# A nanobody against the cell division protein ZapA

The nanobody covers a mixed surface on ZapA, here from the Bacteroidota/Chlorobiota group. On one side lie two strands joined by a tight turn, and on the other, two helical segments and the loop between them. Every change in binding described here comes from prediction, as does every structure, and none has been measured.

Target sequence: MESNQNIKLTIAGRPYRMAVSREEEETVRKASEVLNKTIIEYSNSFEYKDSQDLFAMIALQSVANSIRLEDEKSYKDKELESKLLGIDTLLVSHIEKI

Starting nanobody sequence: QLQLQESGPGLVKPSETLSLTCTVSGGSVTANGYAWGWIRQPPGKGLEWIGHIVYGFGPYYNPSLENRVTISVDTSKNQFSLKLSSVTAADTAVYYCARGDAGSILEDPENFDYRGQGTLVTVSS

Predicted structure:
Amino acid sequence: MESNQNIKLTIAGRPYRMAVSREEEETVRKASEVLNKTIIEYSNSFEYKDSQDLFAMIALQSVANSIRLEDEKSYKDKELESKLLGIDTLLVSHIEKI
Amino acid sequence: QLQLQESGPGLVKPSETLSLTCTVSGGSVTANGYAWGWIRQPPGKGLEWIGHIVYGFGPYYNPSLENRVTISVDTSKNQFSLKLSSVTAADTAVYYCARGDAGSILEDPENFDYRGQGTLVTVSS
């Protein structure tokens, strides 16, 4: 049994129906609101031929931001791991000298 | 102040095309973030959403009517229009033009935030 909910979102006047988990519903609804706002902002700020160009620009920016956030998280995870390995090495070396 | 005014023939013969125009004043049909729609109320019944259009993104129609409906924008006249083909007596209604937020669920006619006064269109021989 799926614990997903069927929700309806409107983006630029077009409805989209999708199944989302209860945990993700708030985030997905917020994303649709931000997307509608971003569409207005890009429409006002940039020249584009049609809606396809507009959505491509928005999608590119969103994917680029996701990649940056993933890279930042990976770097911080590796930094923490390196610090933990350094502590462990110090502990092992003190034990071995005894 | 935004105002919407429907215009067009009040009597249409069966099998012909119902054609209405909405003139927008105090705002622009090209304004970003808005949908321009048509709703109707048959005698003794509730409001029915017909369809709407977001400038630059094209229209979306009620699936029960989509084979007969065309909604379009005339930017030079600041108007949008409805054509409903092959009408029958069931299409007799008060027709309203309306504006809503393009991010809203406009299939529910109550979600349009502005509406014209309406025009009665009777389909009769």

Residues are numbered sequentially along each chain, not by an antibody scheme. At the start, the binder's CDR1 lies against target S43 and N44. CDR2 places F57 among target A12, I39, S51, L54 and F55, while CDR3 runs along the strands and turn between target K8 and P15. Each design is made from, and compared with, the best sequence so far, called the parent sequence.

## CDR loops against the helices, loop and turn

The first design carries G56K in CDR2 and is predicted to bind better. The glycine only grazes target S51. The lysine rests against target Y48 and hydrogen-bonds to its backbone, while its own main chain forms a hydrogen bond with that of target S51. A long, flexible side chain with a polar tip plausibly suits a loop that offers both an aromatic ring and free backbone groups. G56K is carried forward.

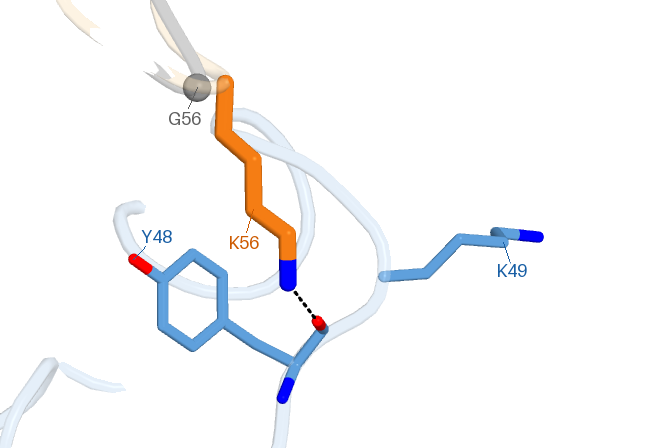
G56K beside target Y48 and K49, with the old side chain in gray, the new one in orange and target residues in blue. The close-ups each come from a single predicted structure, whose polar contacts are dashed; the text goes by what most predictions agree on, which may be fewer bonds.

With N32S/A102I, the modelled interface improves. In CDR1, serine keeps the hydrogen bond that asparagine makes to target N44, but lies against I40 instead of S43. In CDR3, isoleucine retains alanine's contact with target A12 and the main-chain hydrogen bond to G13, and also reaches N36. Either a closer fit to the helix or the added nonpolar surface could be responsible. Both substitutions enter the parent sequence.

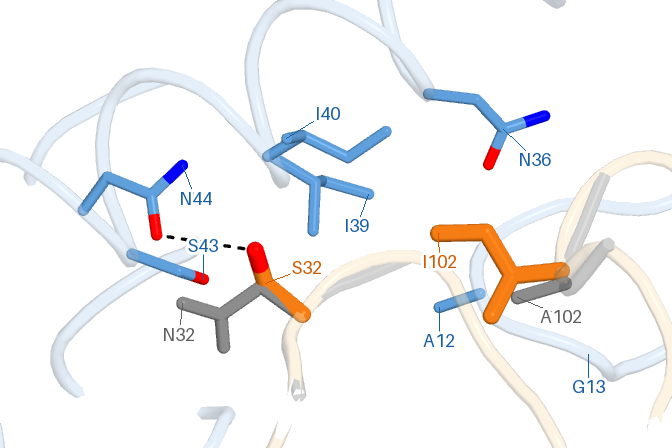
N32S/A102I with target A12, G13 and helix residues including N36, I40 and N44.

S32N/K56V is predicted to bind worse. The asparagine returns to target S43 and hydrogen-bonds to Y48, giving up serine's contacts with I40 and N44. The valine touches target Y48, D50 and S51 but makes neither of lysine's hydrogen bonds. Losing those bonds is a likely cost, although the effects of the two substitutions cannot be separated here.

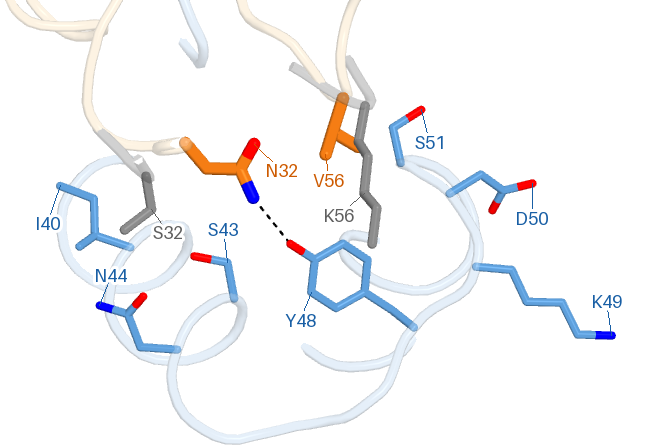
S32N/K56V with target I40, S43, N44 and the loop from Y48 to S51.

S32R is computed to be unfavorable. Arginine lies across target S43 and N44 and hydrogen-bonds to Y48, while serine's contact with I40 and its bond to N44 disappear. The long side chain seems unable to settle where the short one does, and the parent sequence keeps S32.

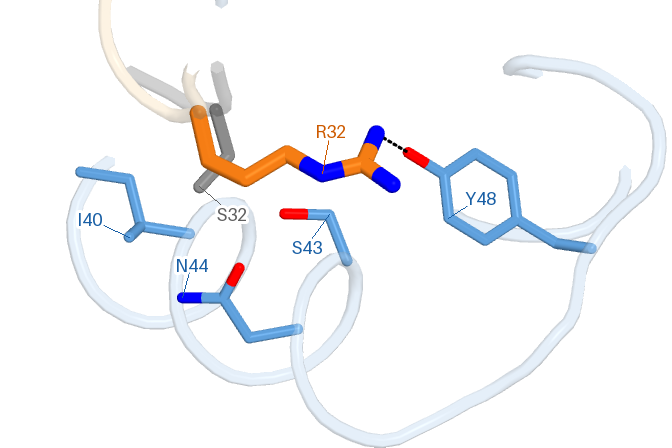
S32R beside target I40, S43, N44 and Y48.

With K56I, the modelled interaction gets weaker. Isoleucine sits against target Y48, S51 and L54, but the hydrogen bonds to the backbone of Y48 and S51 are gone. Its side chain has no donor, and its branching close to the main chain may hinder the backbone pairing. This single substitution suggests that nonpolar contact is a poor replacement for polar bonds to this loop.

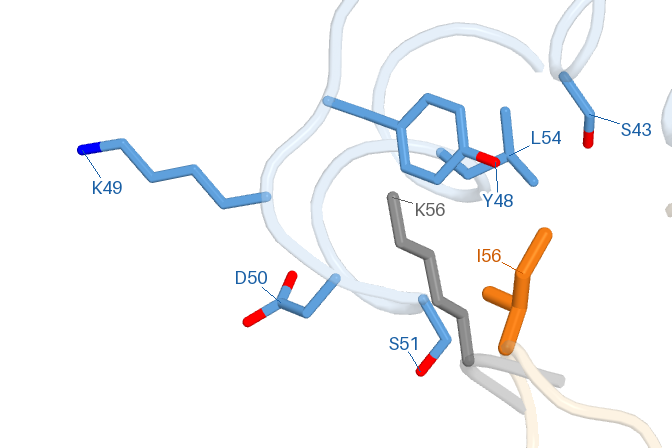
K56I with target S43, L54 and the loop from Y48 to S51.

## Backbone contacts at the strand and the loop

S104D, in CDR3, leaves predicted binding about the same. Serine and aspartate both hydrogen-bond to target T10 through the binder's backbone, which probably explains why the exchange of side chains matters so little. The parent sequence keeps S104.

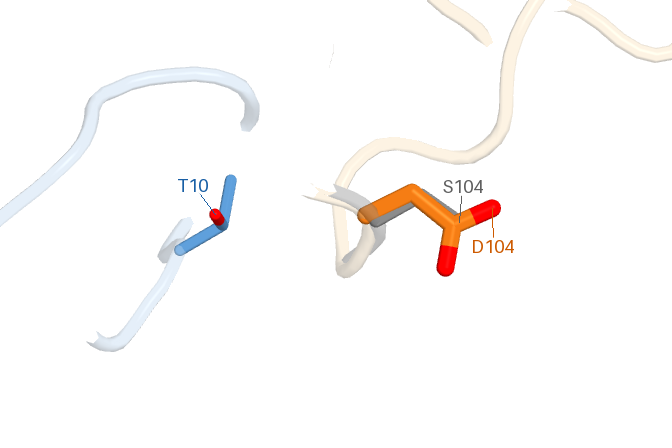
S104D beside target T10.

The K56F design is predicted to bind far worse. The ring spreads over target Y48, D50, S51 and L54, yet both of lysine's hydrogen bonds are lost, just as with valine and isoleucine. A rigid, bulky group may also be harder to accommodate against a polar loop. Touching more of the target does not in itself make a better interface.

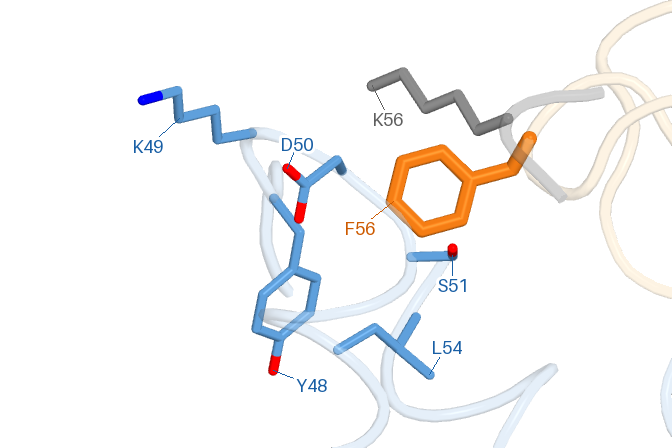
K56F with target Y48, K49, D50, S51 and L54.

## CDR3 and the target's strands

I105V makes no clear difference to predicted binding. Isoleucine leans on target K8, whereas the shorter valine only brushes K8 and T10. The nonpolar contact at this position therefore appears to contribute little, and the substitution is not kept.

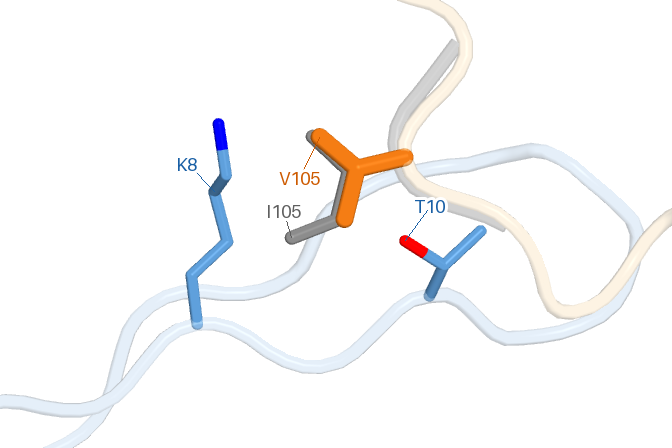
I105V beside target K8 and T10.

I105D is computed to be favorable. Aspartate stays in contact with target K8 and adds a salt bridge to it, engaging a charge that neither isoleucine nor valine can pair with. Elsewhere, binder Y60 gains a contact with target R14, and binder E107 gains a salt bridge to target R17. A second carboxylate seems to complement these basic strands and may help seat the neighboring residues. D105 joins the parent sequence.

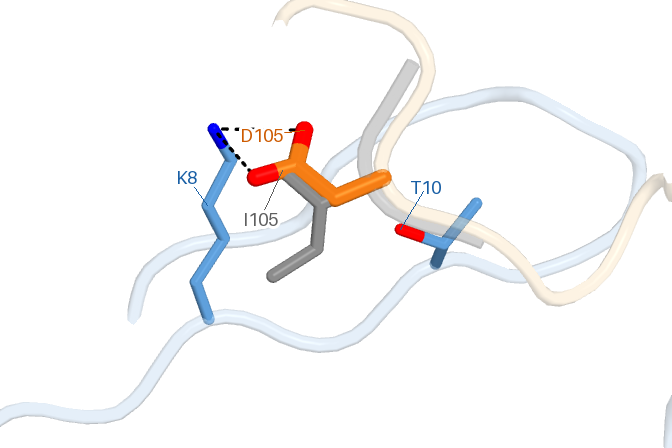
I105D beside target K8 and T10.

Under V54A/E107D, the modelled interface deteriorates. Binder V54 has only glancing contact with target A12 and G13 in this parent sequence, and alanine still skims A12. The contacts change more at binder position 107, where glutamate forms salt bridges to target K8 and R17 and rests on P15, but aspartate keeps only the bridge to K8. Since the charge is the same, the shorter reach is a plausible cause, though V54A may contribute.

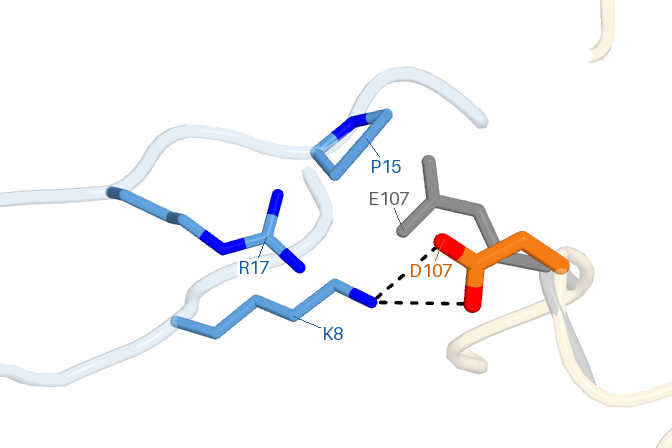
E107D with target K8, P15 and R17.

D101G is computed to be roughly neutral. Neither aspartate nor glycine makes a lasting contact with the target from this CDR3 position, so the charge removed appears to have no partner there. The parent sequence retains D101.

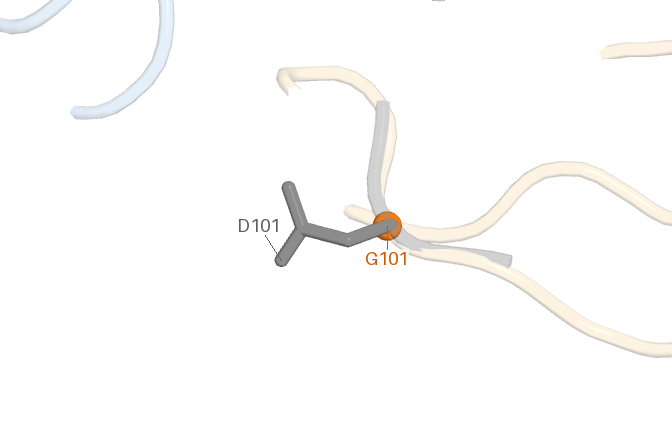
D101G, with no target residue close enough to be drawn.

## The helix face, the turn and their surroundings

With S32V, the modelled interaction is about as strong as before. Valine touches target S43 in place of I40 and cannot make serine's hydrogen bond to N44. That bond thus looks dispensable, and the contrast with arginine suggests that small size matters more at this position. Serine stays.

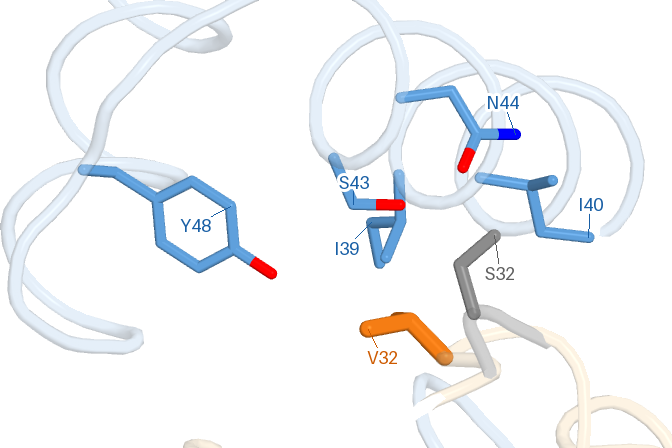
S32V with target I39, I40, S43, N44 and Y48.

The modelled interface deteriorates sharply with I102S/E107Y. Serine preserves isoleucine's contact with target A12 and the main-chain bond to G13, although it offers less nonpolar surface. Tyrosine lies against target K8, but glutamate's salt bridges to K8 and R17 and its contact with P15 all vanish. The contacts point toward the lost charge, but neither substitution is tested alone.

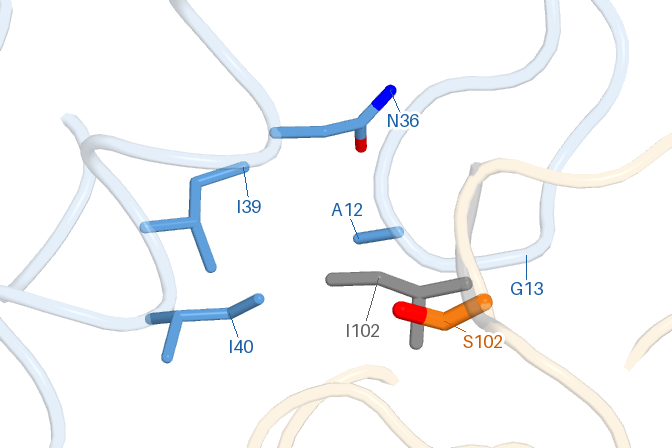
I102S with target A12, G13, N36, I39 and I40.

F112Y leaves the modelled interaction essentially unchanged. This CDR3 residue has no persistent contact with the target either with or without the hydroxyl group, and the parent sequence keeps phenylalanine.

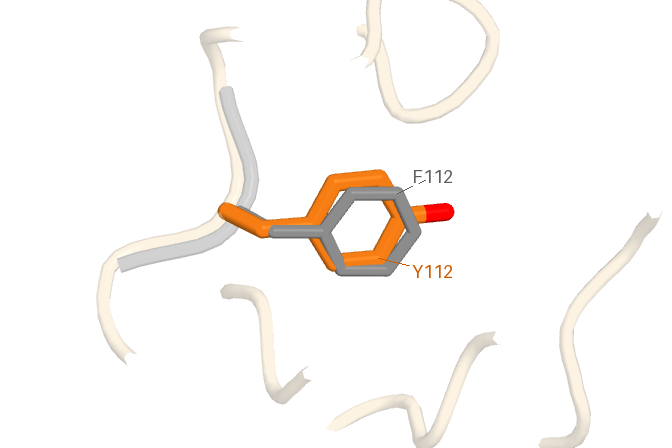
F112Y, with no target residue near enough to be drawn.

S32W/F57N is predicted to bind worse. Tryptophan exchanges serine's contacts with target I40 and N44 for a broad footprint over I39, S43, Y48, S51 and L54, including a hydrogen bond to Y48. Asparagine hydrogen-bonds to target S51 and the backbone of A12, but of phenylalanine's packing against A12, I39, S51, L54 and F55 it keeps only S51.

The effects spread further: binder I102 gains a contact with target I40, binder K56 loses its bond to the backbone of target Y48, and binder E107 leaves target P15. One reading is that tryptophan covers part of the hydrophobic patch vacated by phenylalanine, without making up for it, and disturbs K56 in doing so. The share of each substitution is unknown.

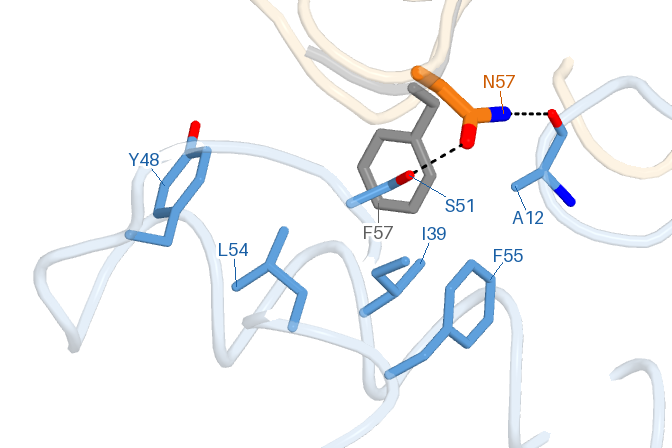
F57N with target A12, I39, Y48, S51, L54 and F55.

When S32R is made again, now in the parent sequence containing D105, the modelled interaction gets weaker. This time arginine lies on target S43 and hydrogen-bonds to its backbone, once more losing serine's contacts with I40 and N44. Two different placements give the same outcome, which supports the inference that arginine fits this site poorly.

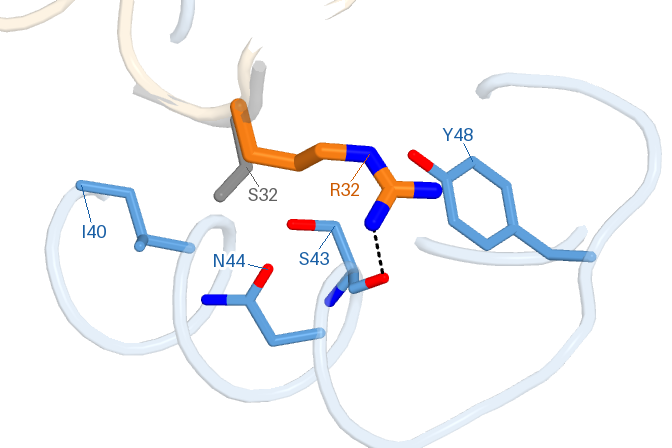
S32R beside target I40, S43, N44 and Y48.

## The interface as a whole

The best design of the series is N32S/G56K/A102I/I105D. It is predicted to bind far better than the starting nanobody, and its interface is modelled with moderate confidence.

Final sequence: QLQLQESGPGLVKPSETLSLTCTVSGGSVTASGYAWGWIRQPPGKGLEWIGHIVYKFGPYYNPSLENRVTISVDTSKNQFSLKLSSVTAADTAVYYCARGDIGSDLEDPENFDYRGQGTLVTVSS

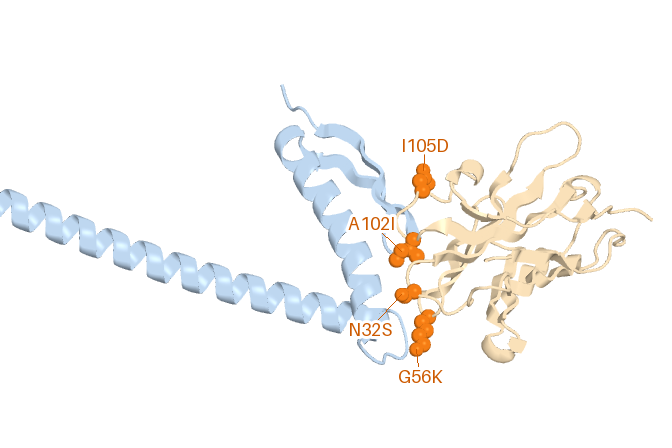
The whole final complex, with the target in pale blue, the binder in pale orange and the side chains that differ from the start as orange spheres.

Along the target's basic strands, the predictions favor acidic side chains: aspartate at binder position 105 for target K8, and glutamate at 107, long enough to reach both K8 and R17. Designs that shorten or neutralize E107 fare worse, although each carries a second substitution. At the target loop from Y48 to S51, the predictions favor lysine at binder position 56, with its hydrogen bonds to the target backbone. Hydrophobic replacements are disfavored there, phenylalanine most of all.

Between these polar sites, the best design places F57 on the hydrophobic patch around target I39, L54 and F55, and I102 against the turn at target A12 and G13. Nonpolar side chains seem preferable at both positions, though the evidence comes only from paired substitutions. At binder position 32, the predictions favor a small residue such as serine or valine and argue against arginine. The substitutions tried at binder positions 101, 104 and 112 make little predicted difference.